The target is egalitarian protein homolog isoform X5 from the mussel Mytilus californianus, or possibly one domain of it. The site is a set of strands with neighboring loops and helices, where nonpolar side chains lie among charged ones.

Target sequence: MAAKYDGAGEQNKQTKNYILISSNEEAKELFKRIDTNKHNIATLGLDVEAVELGSSWKGVVSIVQIKIQDKPPYLIDIYGSKIDLKATLFNDIMKSEEIEKVIHDPRNDSSMLYETYKTEMRNVFDTQVDRNF

Starting minibinder, 73 residues: MKKKKKKSKKNKDIKEEIRNSPYKGNYAFEFLEDYLKRHPGDTEHAEKIFKQFANRGFFTEEDKEKIKKLLKR

Structure prediction before any mutation:
């Protein structure tokens, strides 16, 4: 049952409070769109949910959340949908100084992303720091 | 310490939006419920997501009760 959308893709998530990314193709398209529009986007919210596998110190990335102005957040189902962010422009976007990454408590997220994808992040704004003033 | 900001447009408040709202659990219950539908055999991982979201404070008490019922299936 095909809907009459012009292929934007975001419409097929209907009325949810978020936009689900549940395939490698959707992830590639998302980060390509962000990269193409990085001058206009300027600021990107990022949050990583990692879960433990057995041992308490070893974790895996389960969900990555991306927030862009005027859109519901994207939730990327990394573990469940077997999405490989290394095959997308994710690392390029994280390292780009043209896009500010806004992160709540970035220490764990940054460490997990580096260990999993060798992600280097630049231009990071930590929302926790401003909360105390 | 001084930051220079020009009034460029209204609604340039994305940092405030991110700081206050996007991770407050509005999405967490719906995501987990949908996860269980999309990956019905992956209840062990779903339980780990539940614990992670709960530890982050993303769930109301009402949500936690609903999710525990879903995970019993």
């Amino acid at each position: 049952m095909a809907a009459k959308y012009d292929g934007a893709g975001e419409q097929n998530k209907q009325t949810k409070n978020y936009i689900l990314i549940s395939s490698n193709e959707e992830a590639k398209e998302l980060f390509k769109r962000i990269d193409t529009n990085k001058h206009n986007i300027a600021t990107l919210g990022l949050d990583v949910e990692a879960v433990e596998l057995g041992s308490s110190w070893k974790g895996v990335v389960s969900i990555v959340q991306i927030k862009i102005q005027d859109k519901p957040p994207y939730l990327i189902d990394i573990y469940g949908s077997k999405i490989d962010l290394k095959a997308t422009l994710f690392n390029d976007i994280m390292k780009s100084e043209e896009i500010e990454k806004v992160i709540h408590d970035p220490r764990n997220d940054s460490s997990m992303l580096y260990e999993t994808y060798k992600t280097e992040m630049r231009n990071v704004f930590d929302t926790q720091v401003d909360r105390n003033f | 310490m001084k930051k220079k900001k020009k009034k460029s447009k209204k609604n340039k408040d994305i940092k405030e939006e991110i700081r206050n709202s996007p991770y407050k659990g509005n999405y967490a219950f719906e995501f987990l419920e949908d996860y269980l539908k999309r990956h019905p055999g992956d209840t062990e991982h779903a339980e780990k997501i539940f614990k992670q979201f709960a530890n982050r404070g993303f769930f109301t008490e009402e949500d936690k009760e609903k999710i525990k019922k879903l995970l019993k299936r």

Nothing here comes from an assay: the structures and all effects on binding are a model's predictions.

At the start, binder helix 1 lies against target K67, E100 and V102, helix 2 crosses target Y18, L75 and D77, and helix 3 meets target D47, E49 and I63. Each round makes replacements in the reference, the best design so far, and is compared with it.

Round 1, Y35D/R56K, is predicted to destabilize the complex greatly. Binder Y35 rests against target D77 and G80, and aspartate trades that ring for a negative charge beside D77, where repulsion is likely. In helix 3, binder K56 keeps arginine's salt bridge to target E49 but drops the one to D47. Either change could contribute.

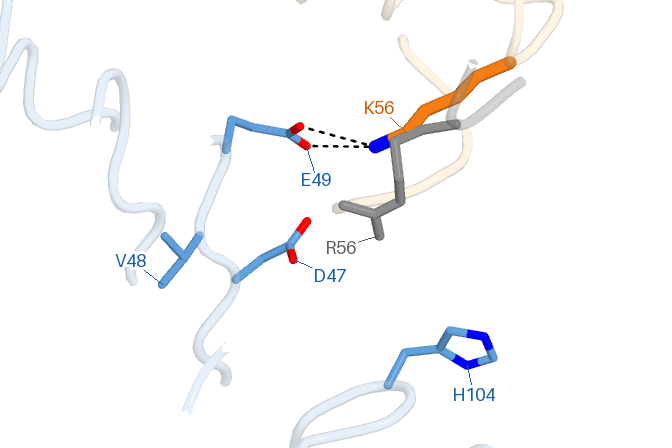
R56K beside target D47 and E49, with the old side chain gray, the new one orange and target residues blue. Throughout, dashed lines are the polar contacts of just the one model drawn; the text goes by what most predictions agree on, which may be fewer bonds.

With I49Y/F53N, round 2 scores far below the reference. Both helix 3 residues originally lean on target I63. The new tyrosine still does, but asparagine leaves I63 and only grazes target E49, which also loses its hydrogen bond from binder Q52. A small polar group probably cannot replace the cover that phenylalanine provides.

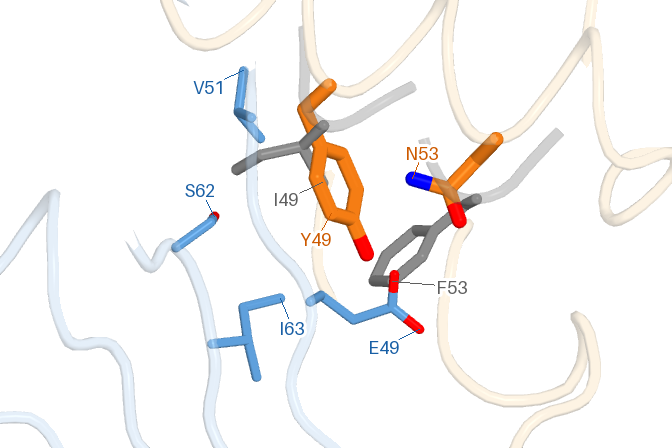
I49Y and F53N near target E49, V51 and I63.

Round 3 brings H39N/H45M, and predicted affinity decreases sharply. Binder H39, in the loop after helix 2, hydrogen bonds to target D77, and binder H45, in helix 3, to target S62. Both bonds disappear. Methionine stays on target Y79 and reaches V51, but this nonpolar contact appears to be poor compensation.

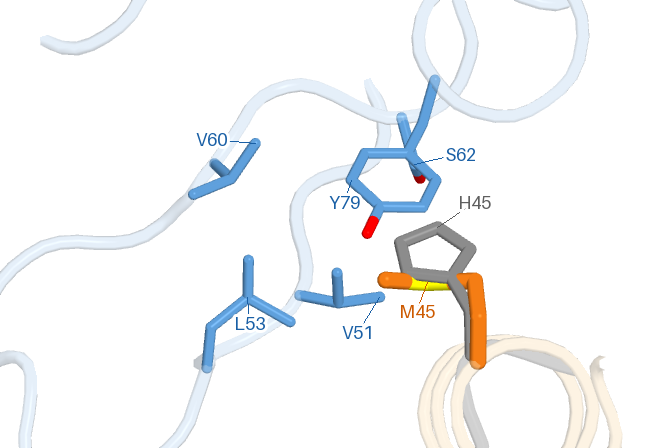
H45M among target V51, S62 and Y79.

In round 4, R19A/Q52S leaves predicted affinity about unchanged, and the reference stands. Alanine in helix 1 gives up a salt bridge to target D130 and contact with T127, while serine in helix 3 preserves glutamine's hydrogen bond to target E49. The bridge seems dispensable, as charge pairs exposed to water often are.

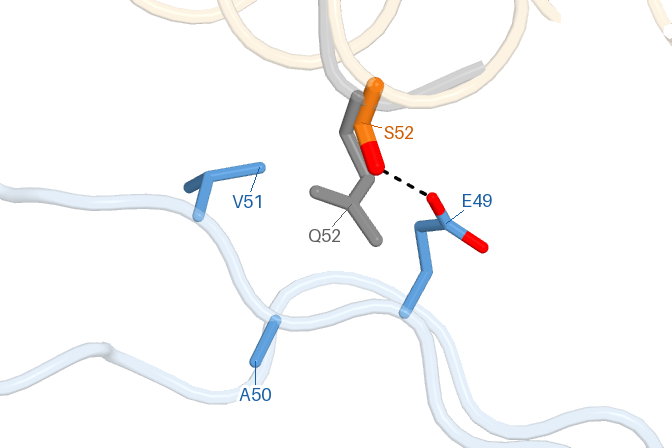
Q52S next to target E49, A50 and V51.

H39N/R56H, in round 5, scores below the reference. The loop asparagine again fails to bond to target D77. Binder H56, shorter than arginine and mostly neutral, offers a hydrogen bond to target E49 in place of salt bridges to D47 and E49. Poorer pairing with these acids is a plausible cause.

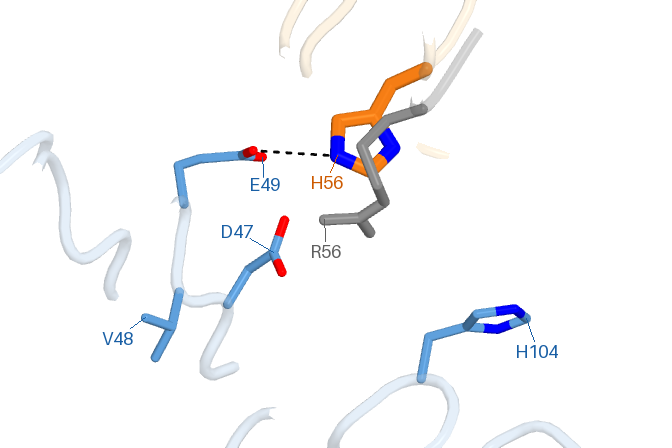
R56H facing target D47 and E49.

Round 6 combines E17Q/I18V/H39L and is predicted to destabilize the complex. In helix 1, glutamine lacks the charge to pair with target K67, and the shorter valine also leaves K67, touching target V102 and T127. Leucine in the loop stays against target G80 but cannot hydrogen bond to D77. These costs cannot be separated.

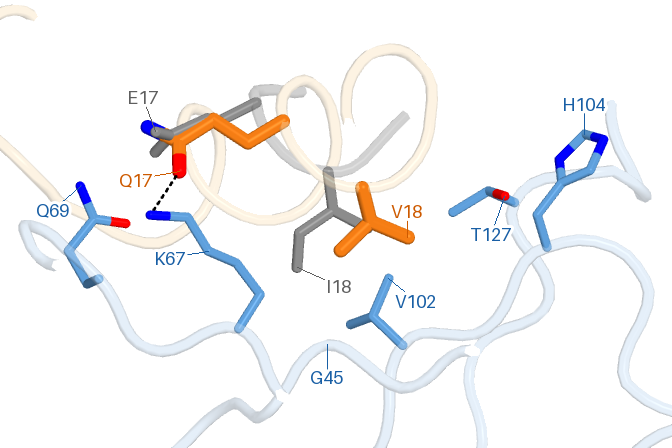
I18V and E17Q with target K67, Q69, V102 and T127.

Round 7, I14K/Y27H/E30Y, scores about level with the reference and is not kept. Binder K14 retains contact with target Q69 but lets go of T43 and I68. In helix 2, H27 exchanges contact with target L75 for a hydrogen bond to the N17 backbone, while binder Y30 extends along target Q14, T15 and K16. Gains and losses may cancel.

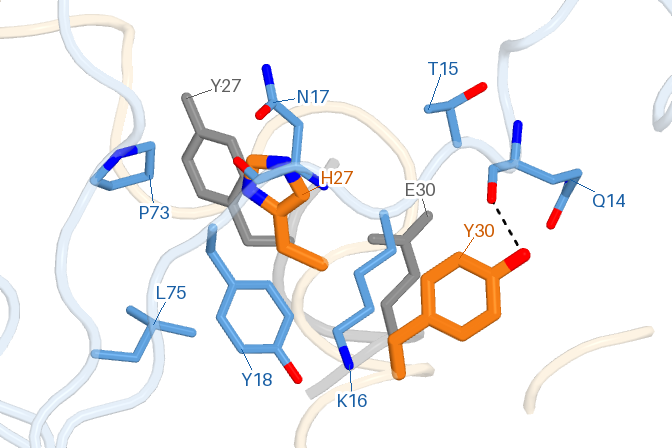
Y27H and E30Y along target Q14 through Y18, with P73 and L75.

Round 8 introduces E16Q/P22I/R56K, and predicted affinity increases, making this the new reference. In helix 1, proline only brushes target Q65, whereas isoleucine settles against target D47. Binder K56 bridges to both target D47 and E49 this time, and binder position 16 has no lasting contact before or after. Better filling of the surface by isoleucine is a reasonable explanation, though no replacement is tested alone.

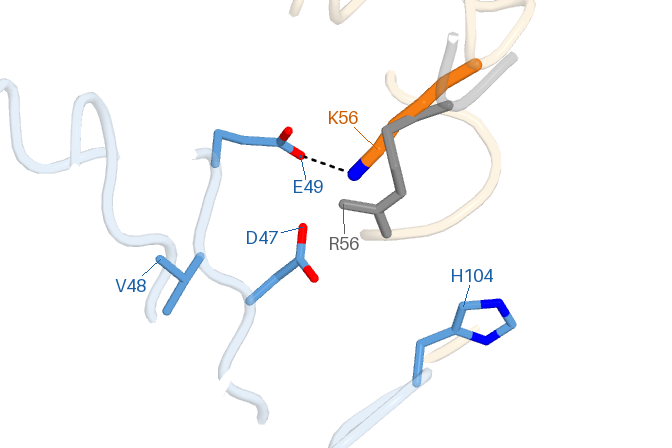
R56K alongside target D47, V48 and E49.

In round 9, I14Y/F31W/H39L scores below the new reference. Binder Y14 adds hydrogen bonds to target Q69. However, the larger tryptophan in helix 2 loses phenylalanine's contacts with target L20 and D77, and leucine removes the loop's hydrogen bonds to target D77 and G80. The losses around D77 seem to outweigh the gain.

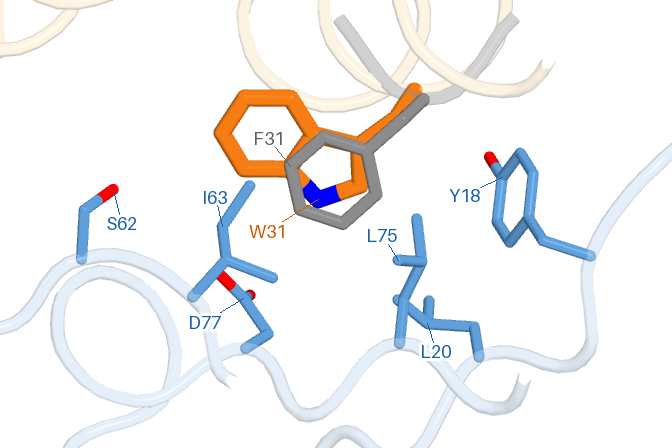
F31W amid target Y18, L20, I63, L75 and D77.

F31I/H39Q follows in round 10, where predicted affinity decreases steeply. Isoleucine reaches only target Y18 and L75, while the phenyl ring also spans L20, I63 and D77. Binder Q39 keeps the bond to the target G80 backbone but not to D77. Nonpolar character alone is probably insufficient at binder position 31, although the loop change may share the cost.

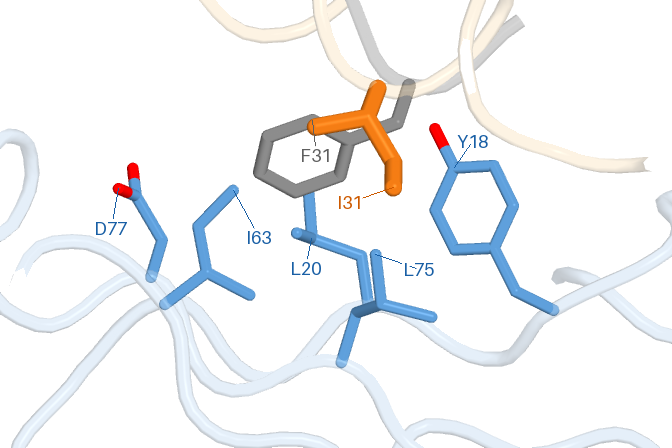
F31I with target Y18, L20, I63 and L75.

Round 11, K12E/Y27R/E30R, is predicted to destabilize the complex substantially. Binder position 12 makes no persistent contact either way. Binder R27 bonds to the target N17 backbone but loses tyrosine's contact with L75 and hydrogen bond to Q65, and binder R30 leaves target Y18 for T15. Since histidine at 27 also loses L75 in an even round, the missing ring or the closely spaced positive charges may matter more.

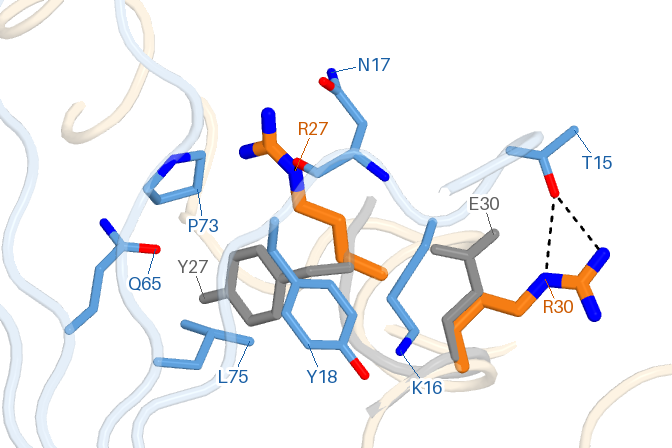
Y27R and E30R near target T15, N17, Y18 and Q65.

Round 12, K15R/Q52K, is predicted to stabilize the complex, and both replacements join the reference. In helix 1, arginine maintains the salt bridge to target E100 and contact with F125, exchanging V102 for F133. In helix 3, where glutamine had been only skimming target A50 and V51, lysine bonds to the A50 backbone and lies along V51. Each long side chain combines a polar interaction with nonpolar contact, and either could account for the gain.

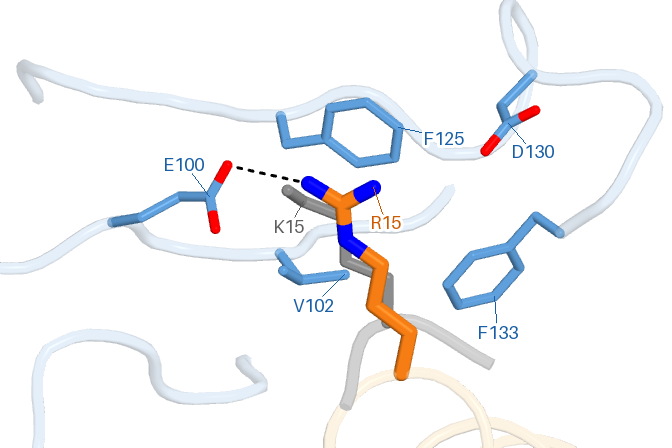
K15R beside target E100, F125 and F133.

With N11R/I14K/R19H in round 13, predicted affinity holds roughly steady, so the reference remains. Binder R11, like the asparagine before it, finds no stable partner. Binder K14 trades contact with target I68 for a bond to the I41 backbone, and binder H19 shifts from target F133 to H104 and T127. These helix 1 positions appear to accept alternative arrangements.

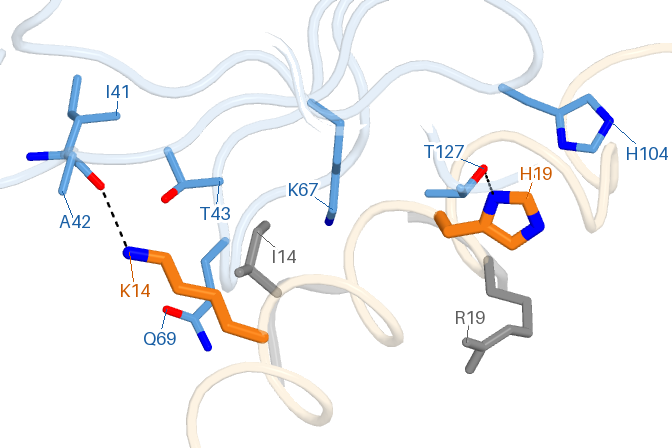
I14K and R19H with target I41, T43, Q69, H104 and T127.

E30Q/D42L, in round 14, scores on a par with the reference and is not carried forward. Binder Q30 adds a bond to the target N17 backbone, and loop residue L42 sits more firmly on target Y79. Elsewhere, binder F31 slips off target L20 and binder H39 loses its bond to target G80, perhaps offsetting those gains.

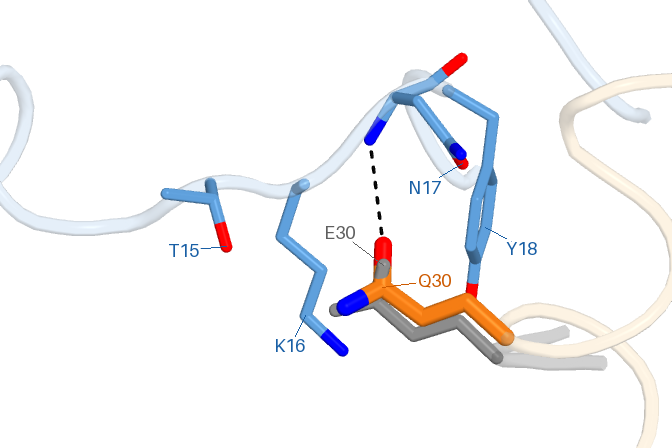
E30Q against target K16, N17 and Y18.

Round 15 applies I14L/E30Y, and predicted affinity decreases. Leucine touches target Q69 but no longer T43 or I68. Tyrosine hardly engages target N17 and Y18, where glutamate rested on K16 and Y18. Round 7 has the same losses at binder position 14, but there Y30 makes broad new contacts, whose absence here may explain the difference.

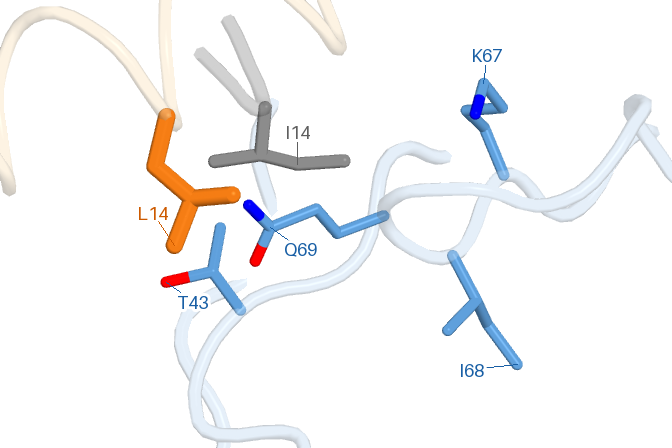
I14L near target T43, I68 and Q69.

In round 16, S21Y/H39T scores below the reference. Tyrosine in helix 1 keeps serine's contact with target P73 and adds K67. Threonine in the loop forfeits the hydrogen bonds to target D77 and G80. That loss is the likelier cause, given the earlier rounds that replace binder H39.

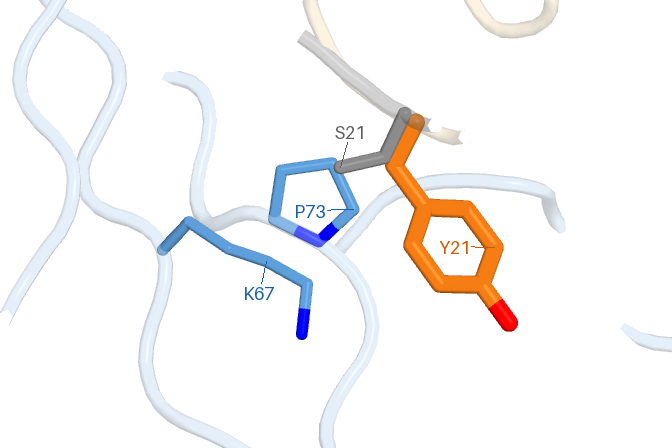
S21Y beside target K67 and P73.

For I22E/Y27N/H39G, round 17 shows a large decrease in predicted affinity. Binder I22 fits among target G45, D47, Q65 and K67, whereas glutamate brings a like charge up to D47. Binder N27 retains only target Y18, losing N17, Q65 and L75, and glycine leaves binder position 39 without a lasting contact. Each could plausibly hurt.

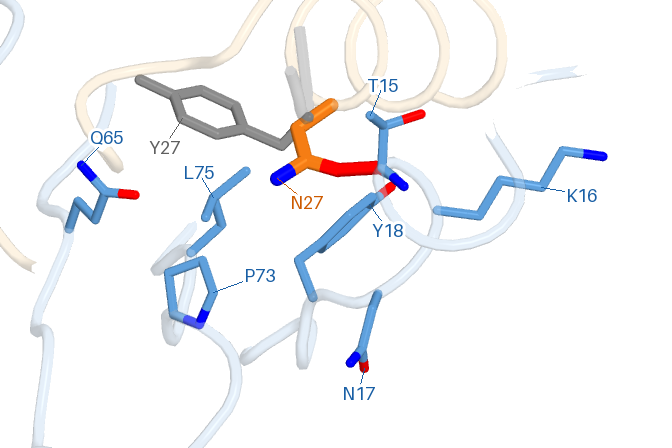
Y27N among target N17, Y18, Q65 and L75.

The best design is the round 12 reference, which carries K15R/E16Q/P22I/Q52K/R56K. It scores far above the start, and its interface is predicted with confidence.

Final sequence: MKKKKKKSKKNKDIRQEIRNSIYKGNYAFEFLEDYLKRHPGDTEHAEKIFKKFANKGFFTEEDKEKIKKLLKR

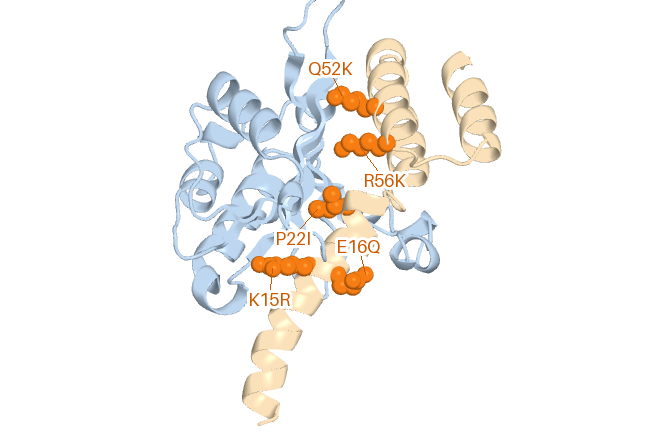
The whole final complex, with the target pale blue, the binder pale orange and side chains that differ from the start as orange spheres.

The predictions favor a binder that covers this target's nonpolar surface and gives its acids polar or positive partners. Because the replacements come in groups, each preference is an inference. For cover, the favored binder residues are I18 and I22 near target G45 and K67, a ring at 27 against target Y18, phenylalanine at 31 across target Y18, L20, I63 and L75, and F53 on target I63.

Around these, the predictions favor long positive side chains at binder 15 for target E100, at 56 for target D47 and E49, and at 52 along target A50 and V51. Target D77 is best served by binder Y35, R38 and H39, and target S62 by binder H45. R38 is never varied, but every design that replaces H39 scores below its reference. Binder positions 14, 19 and 30 allow some variation, depending on accompanying changes. The changes to avoid are acidic side chains beside target D47 or D77, small or polar substitutes for the phenylalanines, and any that sacrifice the loop's hydrogen bond to target D77.